The starting design is a 75-residue helical minibinder set against a bacterial D,D-heptose 1,7-bisphosphate phosphatase. All structures and binding effects described here are computed predictions, with no experimental measurement behind them.

Target sequence: MDDRCRAVFIDRDGVVVRIVMRDGVPTSPFRREEFAMDPYAEDALKKIGAMGFKRFLASNQPDVAYDHLTYAEWKWMHRHVEKLSFDDMFVCMHGREDECECKKPKPGLLLDAAEKWNVDLSRSFMIGDTEADTKAARAAGVKSILIDAPYNQGVKSDYRVKSFMGAANLISALERGDMI

Starting binder sequence: MSEEEREFKEAREKLLRLLIEAARSKNGEEFNELFKEYNALLAKHGKHPRFYSDEEEAAVDKAFDAFLDKEEEKQ

Here is the predicted structure of the unmutated complex.
């Protein structure tokens, strides 16, 4: 009998935290006044948990390394995310010059979670808003759910939804056996 | 244990101790610079911070949370 758990991996920016558009480019918030949580994030997380999935943050947070904000400002923001009903959090704080193995689109955050929690990645999902998310999911053998946005129209994913709550609703529908 | 592994563990221990000291001294600028050094050290060795899985990092995190809590009380 397979005792491995199933998981939903969840990005921060564009999913549970609002992205900030700078000169046409989606970015994380760099200042407290730019920071805003999705007001339905906790409800979506609770719905996912009620279906028996572990809920893991899987996020690239490079902006301290880029000097866009201090660690103190980053931690102030992160403490809001810590209050959400995640079972664990996997964060890569490296910049591009660090050439690490964990920053999405590499699968390292997902693989670390799978090792720690004994996750069946083939029965798991990744919810994100960018190509980095969908590629990390594909590399780890995880199904991708992309939250539709103007900046990701050409990004391919296994599923596309309108919101984080929409992703929770999609997973619920798949659990009812509406998918083969 | 290889010489490289020993050198990594020693460098890591030193930076974690300095991070705790900076947090307890409420020196946010020093903490920020030490964290960037710590983060880069981890990247060179194929690792990333594991705030909730590693007891030494959790100690740093708790010390920094206490610093932030006191800053908010001044508001």
């Amino acid at each position: 009998m397979d005792d491995r758990c199933r998981a939903v991996f969840i990005d921060r920016d564009g999913v549970v935290v609002r992205i900030v558009m700078r000169d046409g480019v989606p970015t994380s918030p760099f200042r407290r006044e730019e920071f805003a949580m999705d007001p339905y994030a906790e409800d979506a997380l609770k719905k996912i948990g009620a279906m028996g999935f572990k809920r893991f943050l899987a996020s690239n947070q490079p902006d301290v390394a880029y000097d866009h904000l201090t660690y103190a400002e980053w931690k102030w923001m992160h403490r809001h995310v810590e209050k959400l009903s995640f079972d664990d959090m996997f964060v890569c704080m490296h910049g591009r010059e660090d050439e690490c193995e964990c920053k999405k689109p590499k699968p390292g955050l997902l693989l670390d979670a799978a090792e720690k929690w004994n996750v069946d990645l083939s029965r798991s999902f990744m919810i994100g808003d960018t190509e980095a998310d969908t590629k990390a999911a594909r590399a780890a053998g995880v199904k991708s759910i992309l939250i539709d946005a103007p900046y990701n129209q050409g990004v391919k994913s296994d599923y596309r939804v309108k919101s984080f709550m929409g992703a929770a609703n999609l997973i619920s529908a798949l659990e009812r056996g509406d998918m083969i | 244990m290889s010489e490289e592994e020993r050198e990594f563990k020693e460098a890591r221990e030193k930076l974690l101790r300095l991070l705790i000291e900076a947090a307890r001294s409420k020196n946010g600028e020093e903490f920020n610079e030490l964290f960037k050094e710590y983060n880069a050290l981890l990247a060179k060795h194929g690792k990333h911070p594991r705030f909730y899985s590693d007891e030494e990092e959790a100690a740093v995190d708790k010390a920094f949370d206490a610093f932030l809590d006191k800053e908010e009380e001044k508001q």

The binder's second helix lies against target Tyr71, Met93 and His94. The following loop reaches target Glu82 and Asp112, and the third helix faces target Lys75 and Arg79. Each step alters the best design so far.

## Step 1

Problem: Binder loop residue Pro49 only grazes target Val91. What does Pro49Glu do?

Solution: The modelled interface deteriorates sharply. Glu49 rests on target Met93, but binder His48 loses its hydrogen bond to the target Val91 backbone, and binder Arg50 its salt bridge with target Asp112. Proline's rigidity probably keeps these neighbors in position.

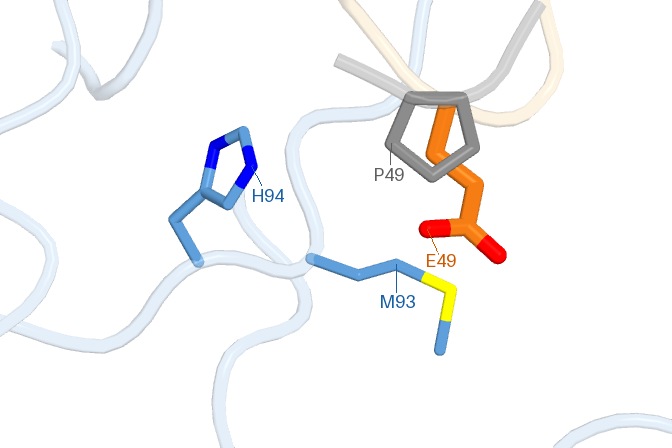
Pro49Glu near target Met93 and His94, with the old side chain gray, the new one orange and target residues blue. Only one of the repeated predictions is pictured each time, with dashes for its possible hydrogen bonds; the description keeps to bonds found in a majority of the models.

## Step 2

Problem: Ala43, in the binder's second helix, sits against target His94 and Asp98. Is there room for Ala43Glu?

Solution: The variant is far less likely to bind, by the model, and has no reliable placement. Glutamate may both crowd the site and repel target Asp98.

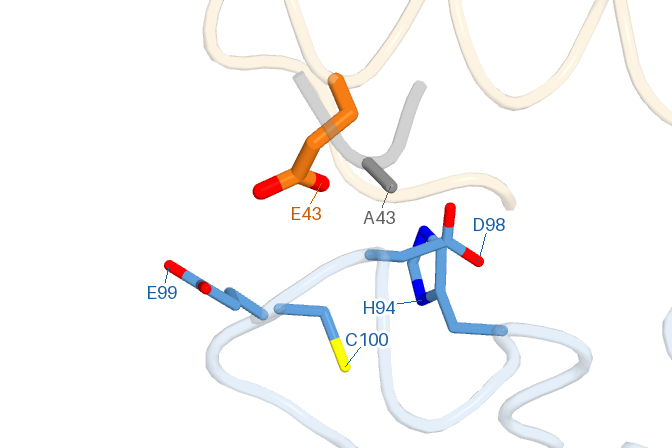
Ala43Glu with target His94, Asp98, Glu99 and Cys100.

## Step 3

Problem: Binder Lys36 touches target Val64 and pairs with target Asp67. Binder Asp61 and Asp65 pair with target Lys75 and Arg79, respectively, though both lie near target Glu82. What follows from Lys36Asp, Asp61Val and Asp65Asn?

Solution: The set is predicted to be very harmful, leaving the docking uncertain. It removes charges used in salt bridges and could put an acid beside target Asp67, but no single substitution can be blamed.

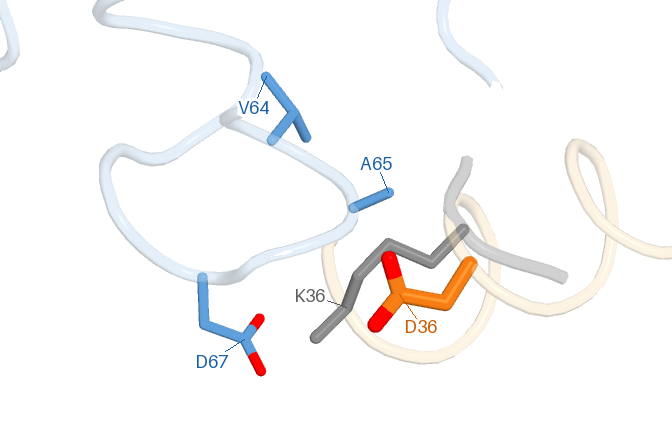
Lys36Asp with target Val64, Ala65 and Asp67.

## Step 4

Problem: Binder Phe31 contacts target Tyr71, binder Leu42 brushes target His94, and binder Arg50 pairs with target Asp112. How do Phe31Leu, Leu42Phe and Arg50Ile fare?

Solution: Binding becomes much less likely, by the model. All three new side chains merely skim the target, and binder His48 loses its bond to the target Val91 backbone. Lost ring packing and the missing salt bridge may both contribute.

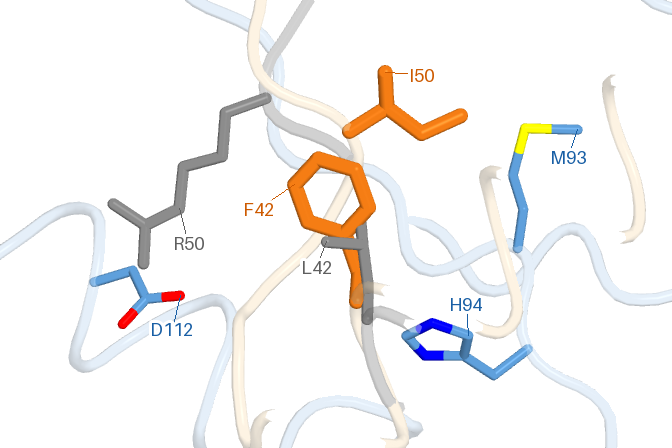
Arg50Ile and Leu42Phe with target Met93, His94 and Asp112.

## Step 5

Problem: Binder Phe31 and Phe64 both touch target Tyr71, binder Asn39 hydrogen-bonds to target Met93 and His94, and binder Ala40 grazes target Asp98. What happens with Phe31Tyr, Asn39Val, Ala40Asn and Phe64Gln?

Solution: The modelled interface deteriorates severely, and no dependable arrangement emerges. Valine cannot form asparagine's side-chain hydrogen bonds, and glutamine makes a nonpolar contact polar; either could matter.

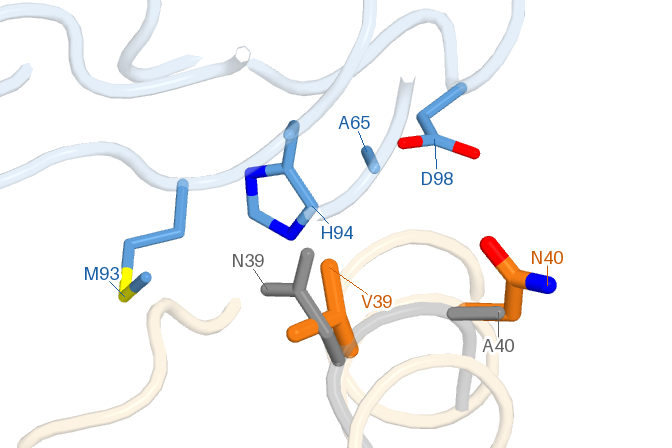
Asn39Val and Ala40Asn with target Ala65, Met93, His94 and Asp98.

## Step 6

Problem: Binder Lys36 pairs with target Asp67, binder Tyr52 hydrogen-bonds to target His78 and Glu82, and binder Phe64 covers target Tyr71, Ala72 and Lys75. What do Lys36Leu, Tyr52Met and Phe64Tyr bring?

Solution: They are predicted to be harmful, though less so than the earlier changes. Leu36 meets target Val64 and Ala65, Met52 meets target Asp88 and Met89, and Tyr64 keeps the old contacts. The new packing apparently fails to repay the lost salt bridge and hydrogen bonds.

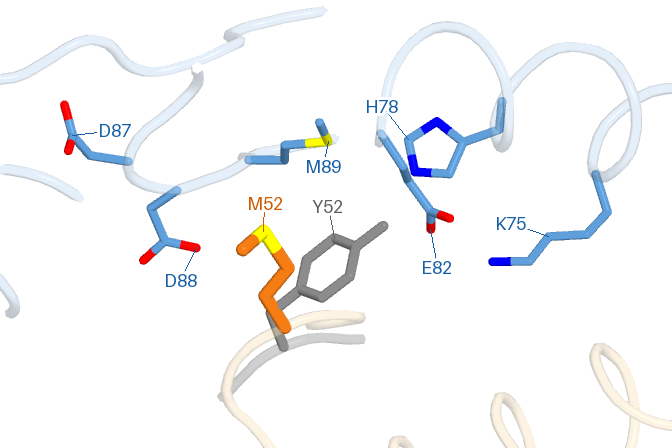
Tyr52Met with target Lys75, His78, Glu82, Asp87, Asp88 and Met89.

## Step 7

Problem: Leu68, in the binder's third helix, lies against target Lys75 and Arg79. How does Leu68Asp suit these basic neighbors?

Solution: By the model, the variant is far less likely to bind. Asp68 does form a salt bridge with target Arg79, but loses contact with target Lys75. The long carbon stems of these residues seem better served by nonpolar cover here than by another charge.

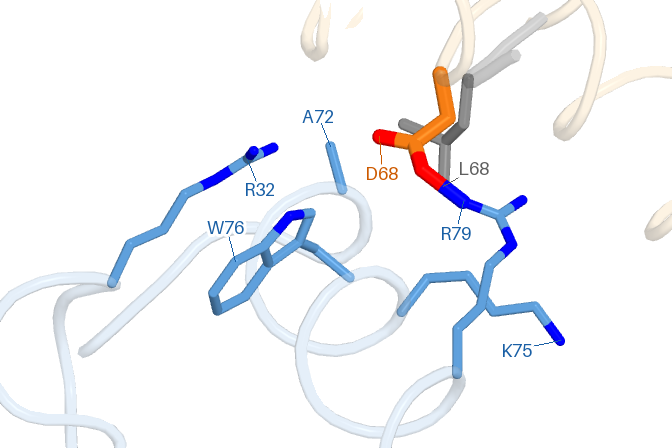
Leu68Asp with target Arg32, Ala72, Lys75, Trp76 and Arg79.

## Step 8

Problem: Besides its hydrogen bonds, binder Tyr52 packs against target Glu82 and Met89. What is the effect of Tyr52Leu alone?

Solution: It is predicted to be strongly harmful. Leu52 makes no lasting contact, and binder His48 and Arg50 lose bonds to target Val91 and Asp112. Tyrosine's reach and hydroxyl probably anchor the whole loop.

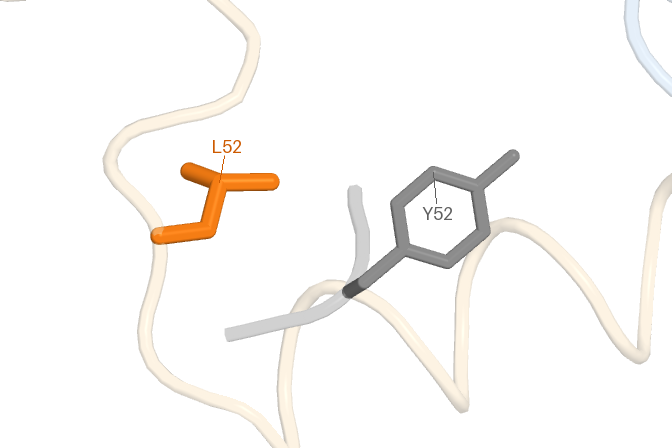
Tyr52Leu, with the old binder laid onto the new pose and no target residue near enough to draw.

## Step 9

Problem: Binder Phe35 touches target Tyr71 and Met93, binder Leu42 brushes target His94, and binder Phe64 and Leu68 share target Lys75. What comes of Phe35Leu, Leu42Trp, Phe64Gln and Leu68Ile?

Solution: The modelled interface deteriorates greatly, with no trustworthy pose. Removing two rings from around target Tyr71 is a plausible cause, though the substitutions cannot be separated.

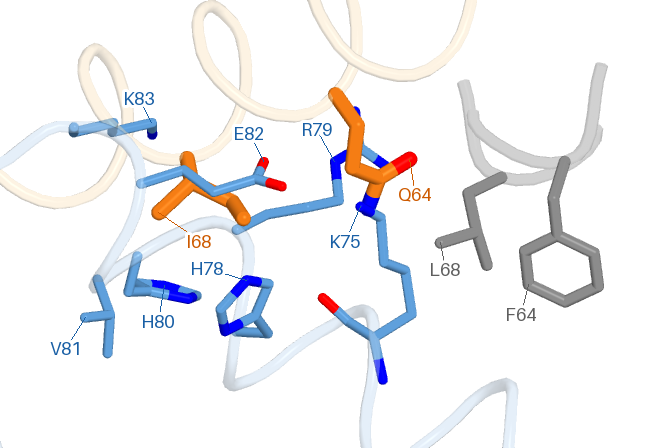
Phe64Gln and Leu68Ile, laid onto the earlier design's pose, with target Lys75 and His78 through Lys83.

## Step 10

Problem: Binder Gly28 has no stable contact, binder Asn32 touches target Thr70 and bonds to the target Tyr71 backbone, and binder Asp65 pairs with target Arg79 near target Glu82. How do Gly28Ala, Asn32Thr and Asp65Asn fare?

Solution: The modelled interface improves, and all three are carried forward. Ala28 grazes target Ala72, and Thr32 keeps the backbone bond. Asn65 gives up its salt bridge, but binder Glu72 now pairs with target Arg79. Alanine may steady the helix, and asparagine may relieve repulsion from target Glu82; the credit belongs to the set.

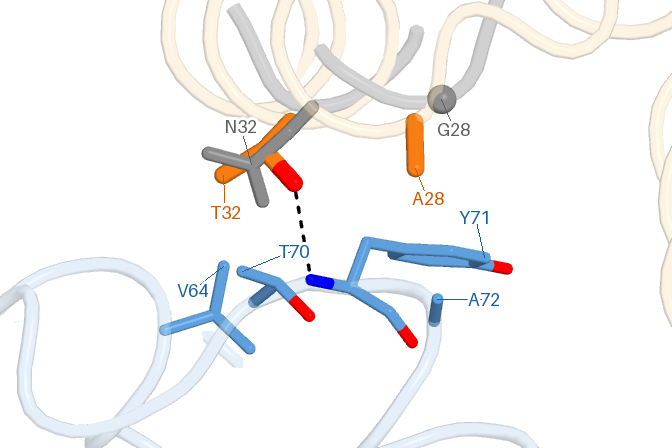
Asn32Thr and Gly28Ala with target Val64, Thr70, Tyr71 and Ala72.

## Step 11

Problem: Binder Phe31, Phe51 and Phe64 all now touch target Tyr71, while binder Asn39 bonds to target Met93 and His94. What results from Phe31Ile, Asn39His, Phe51Tyr and Phe64Met?

Solution: This combination is predicted to be very harmful. Ile31 and Met64 still reach target Tyr71, but Tyr51 loses steady contact. His39 retains only the hydrogen bond from its backbone to target His94, suggesting that the lost asparagine bonds are part of the cost.

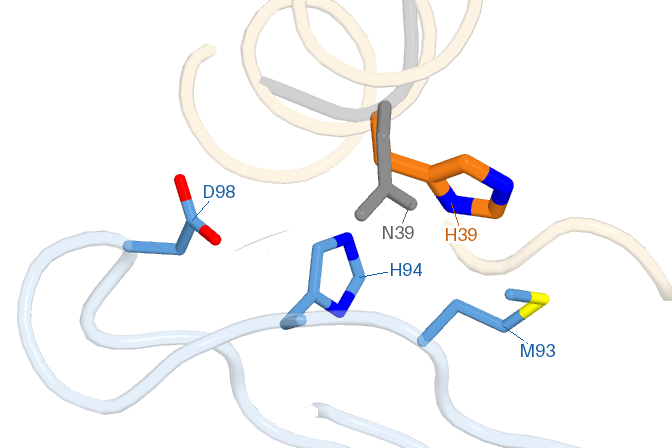
Asn39His with target Met93, His94 and Asp98.

## Step 12

Problem: Binder His48 touches target Cys102 and hydrogen-bonds to target Asp112. What does His48Arg do?

Solution: The design is more likely to bind, by the model, so Arg48 stays. It forms a salt bridge with target Asp112, bonds to the target Val91 backbone, and lies along target Cys102 and Leu109. The backbone of binder Lys47 also bonds to target His94. Arginine's length and charge seem to suit a site with both nonpolar and acidic parts.

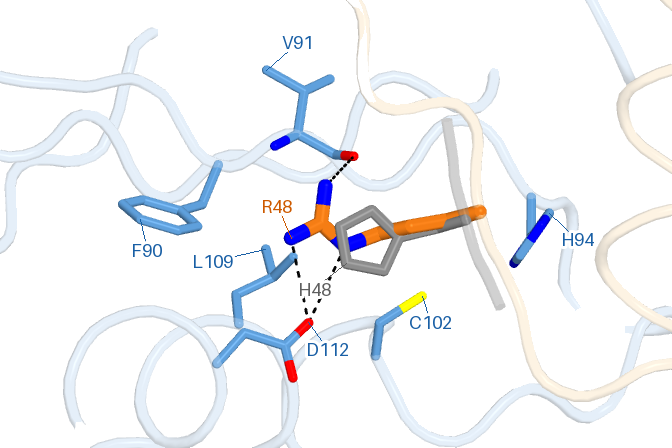
His48Arg with target Phe90, Val91, His94, Cys102, Leu109 and Asp112.

## Step 13

Problem: Binder Phe31, Phe35 and Phe64 surround target Tyr71, and binder Arg50 pairs with target Asp112. What follows from Phe31Tyr, Phe35Trp, Arg50Tyr and Phe64Glu?

Solution: The modelled interface deteriorates markedly. Tyr31 and Trp35 keep the old contacts, while Tyr50 finds no steady partner. Glu64 pairs with target Lys75 but leaves target Ala72. That new salt bridge apparently cannot offset the combined losses.

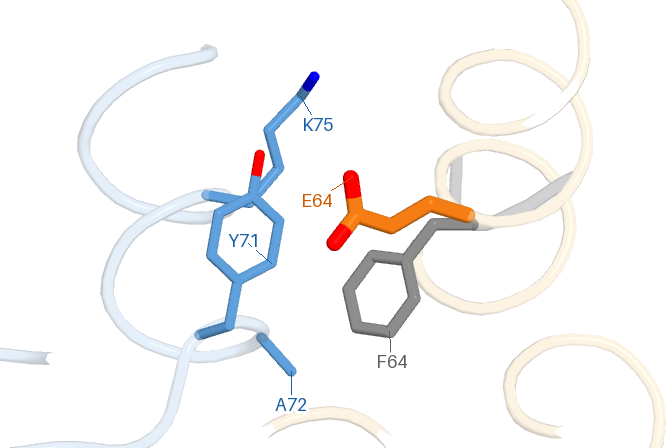
Phe64Glu with target Tyr71, Ala72 and Lys75.

## Step 14

Problem: Binder Lys14 and Leu42 make no regular contact, whereas binder Arg50 holds target Asp112 and binder Tyr52 holds target His78 and Glu82. What happens with Lys14Arg, Leu42Gly, Arg50Gly and Tyr52Asp?

Solution: Binding is far less likely, by the model. None of the new residues engages the target steadily. The loop loses two anchors, and the glycines may loosen the fold.

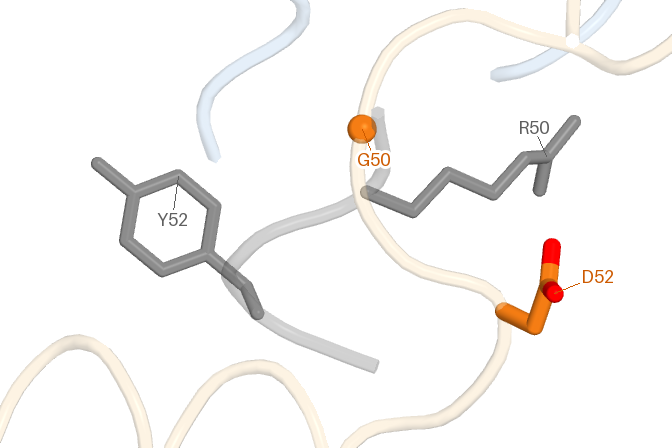
Tyr52Asp and Arg50Gly, with the old binder laid onto the new pose and no target residue within drawing range.

## Step 15

Problem: In the binder's third helix, Glu55, Ala58 and Ala59 have no stable contacts, while Phe64 covers target Tyr71, Ala72 and Lys75. How do Glu55Pro, Ala58Arg, Ala59Arg and Phe64Met fare?

Solution: The set is predicted to be helpful and is kept. Met64 preserves the old contacts, and the other three still make no steady ones. Binder Leu68 gains target Ala72 and Trp76, and the backbone of binder Asn65 bonds to target Arg79. The helix may sit more snugly, but Phe64Met also appeared in step 11 and cannot take the credit alone.

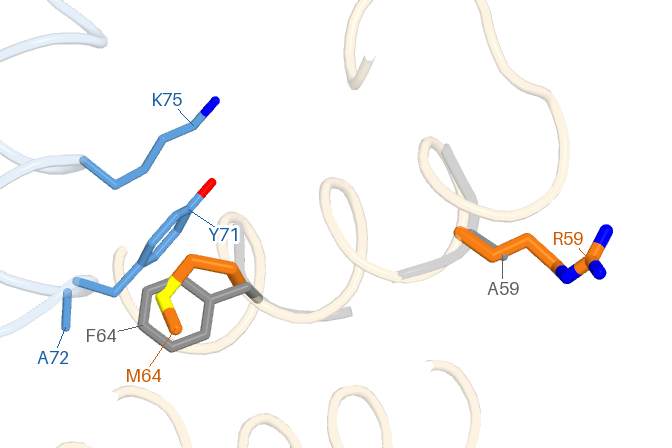
Phe64Met and Ala59Arg with target Tyr71, Ala72 and Lys75.

## What the target wants

The best design overall combines steps 10, 12 and 15. By the model, it is far more likely to bind than the starting design, and its interface is confidently predicted.

Final binder sequence: MSEEEREFKEAREKLLRLLIEAARSKNAEEFTELFKEYNALLAKHGKRPRFYSDPEERRVDKAMNAFLDKEEEKQ

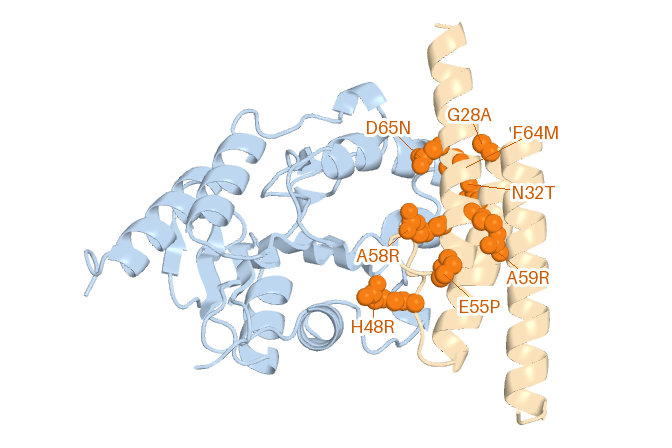
The final complex, with the target pale blue, the binder pale orange and side chains that differ from the start as orange spheres.

The predictions favor nonpolar cover over target Tyr71 and its helix, supplied by binder Phe31, Phe35, Met64 and Leu68. In the binder loop, they favor proline at 49, arginine at 48 facing target Asp112, and tyrosine at 52 reaching target His78 and Glu82. Binder position 43 appears to suit a small, uncharged residue.

With less certainty, since they changed only in groups, the predictions favor keeping binder Asn39 for hydrogen bonds to target Met93 and His94, and binder Lys36, Arg50 and Asp61 for salt bridges with target Asp67, Asp112 and Lys75, respectively. They disfavor acids at binder positions 43, 49 and 68, and designs that trade polar anchors for packing alone, or nonpolar cover for an extra salt bridge.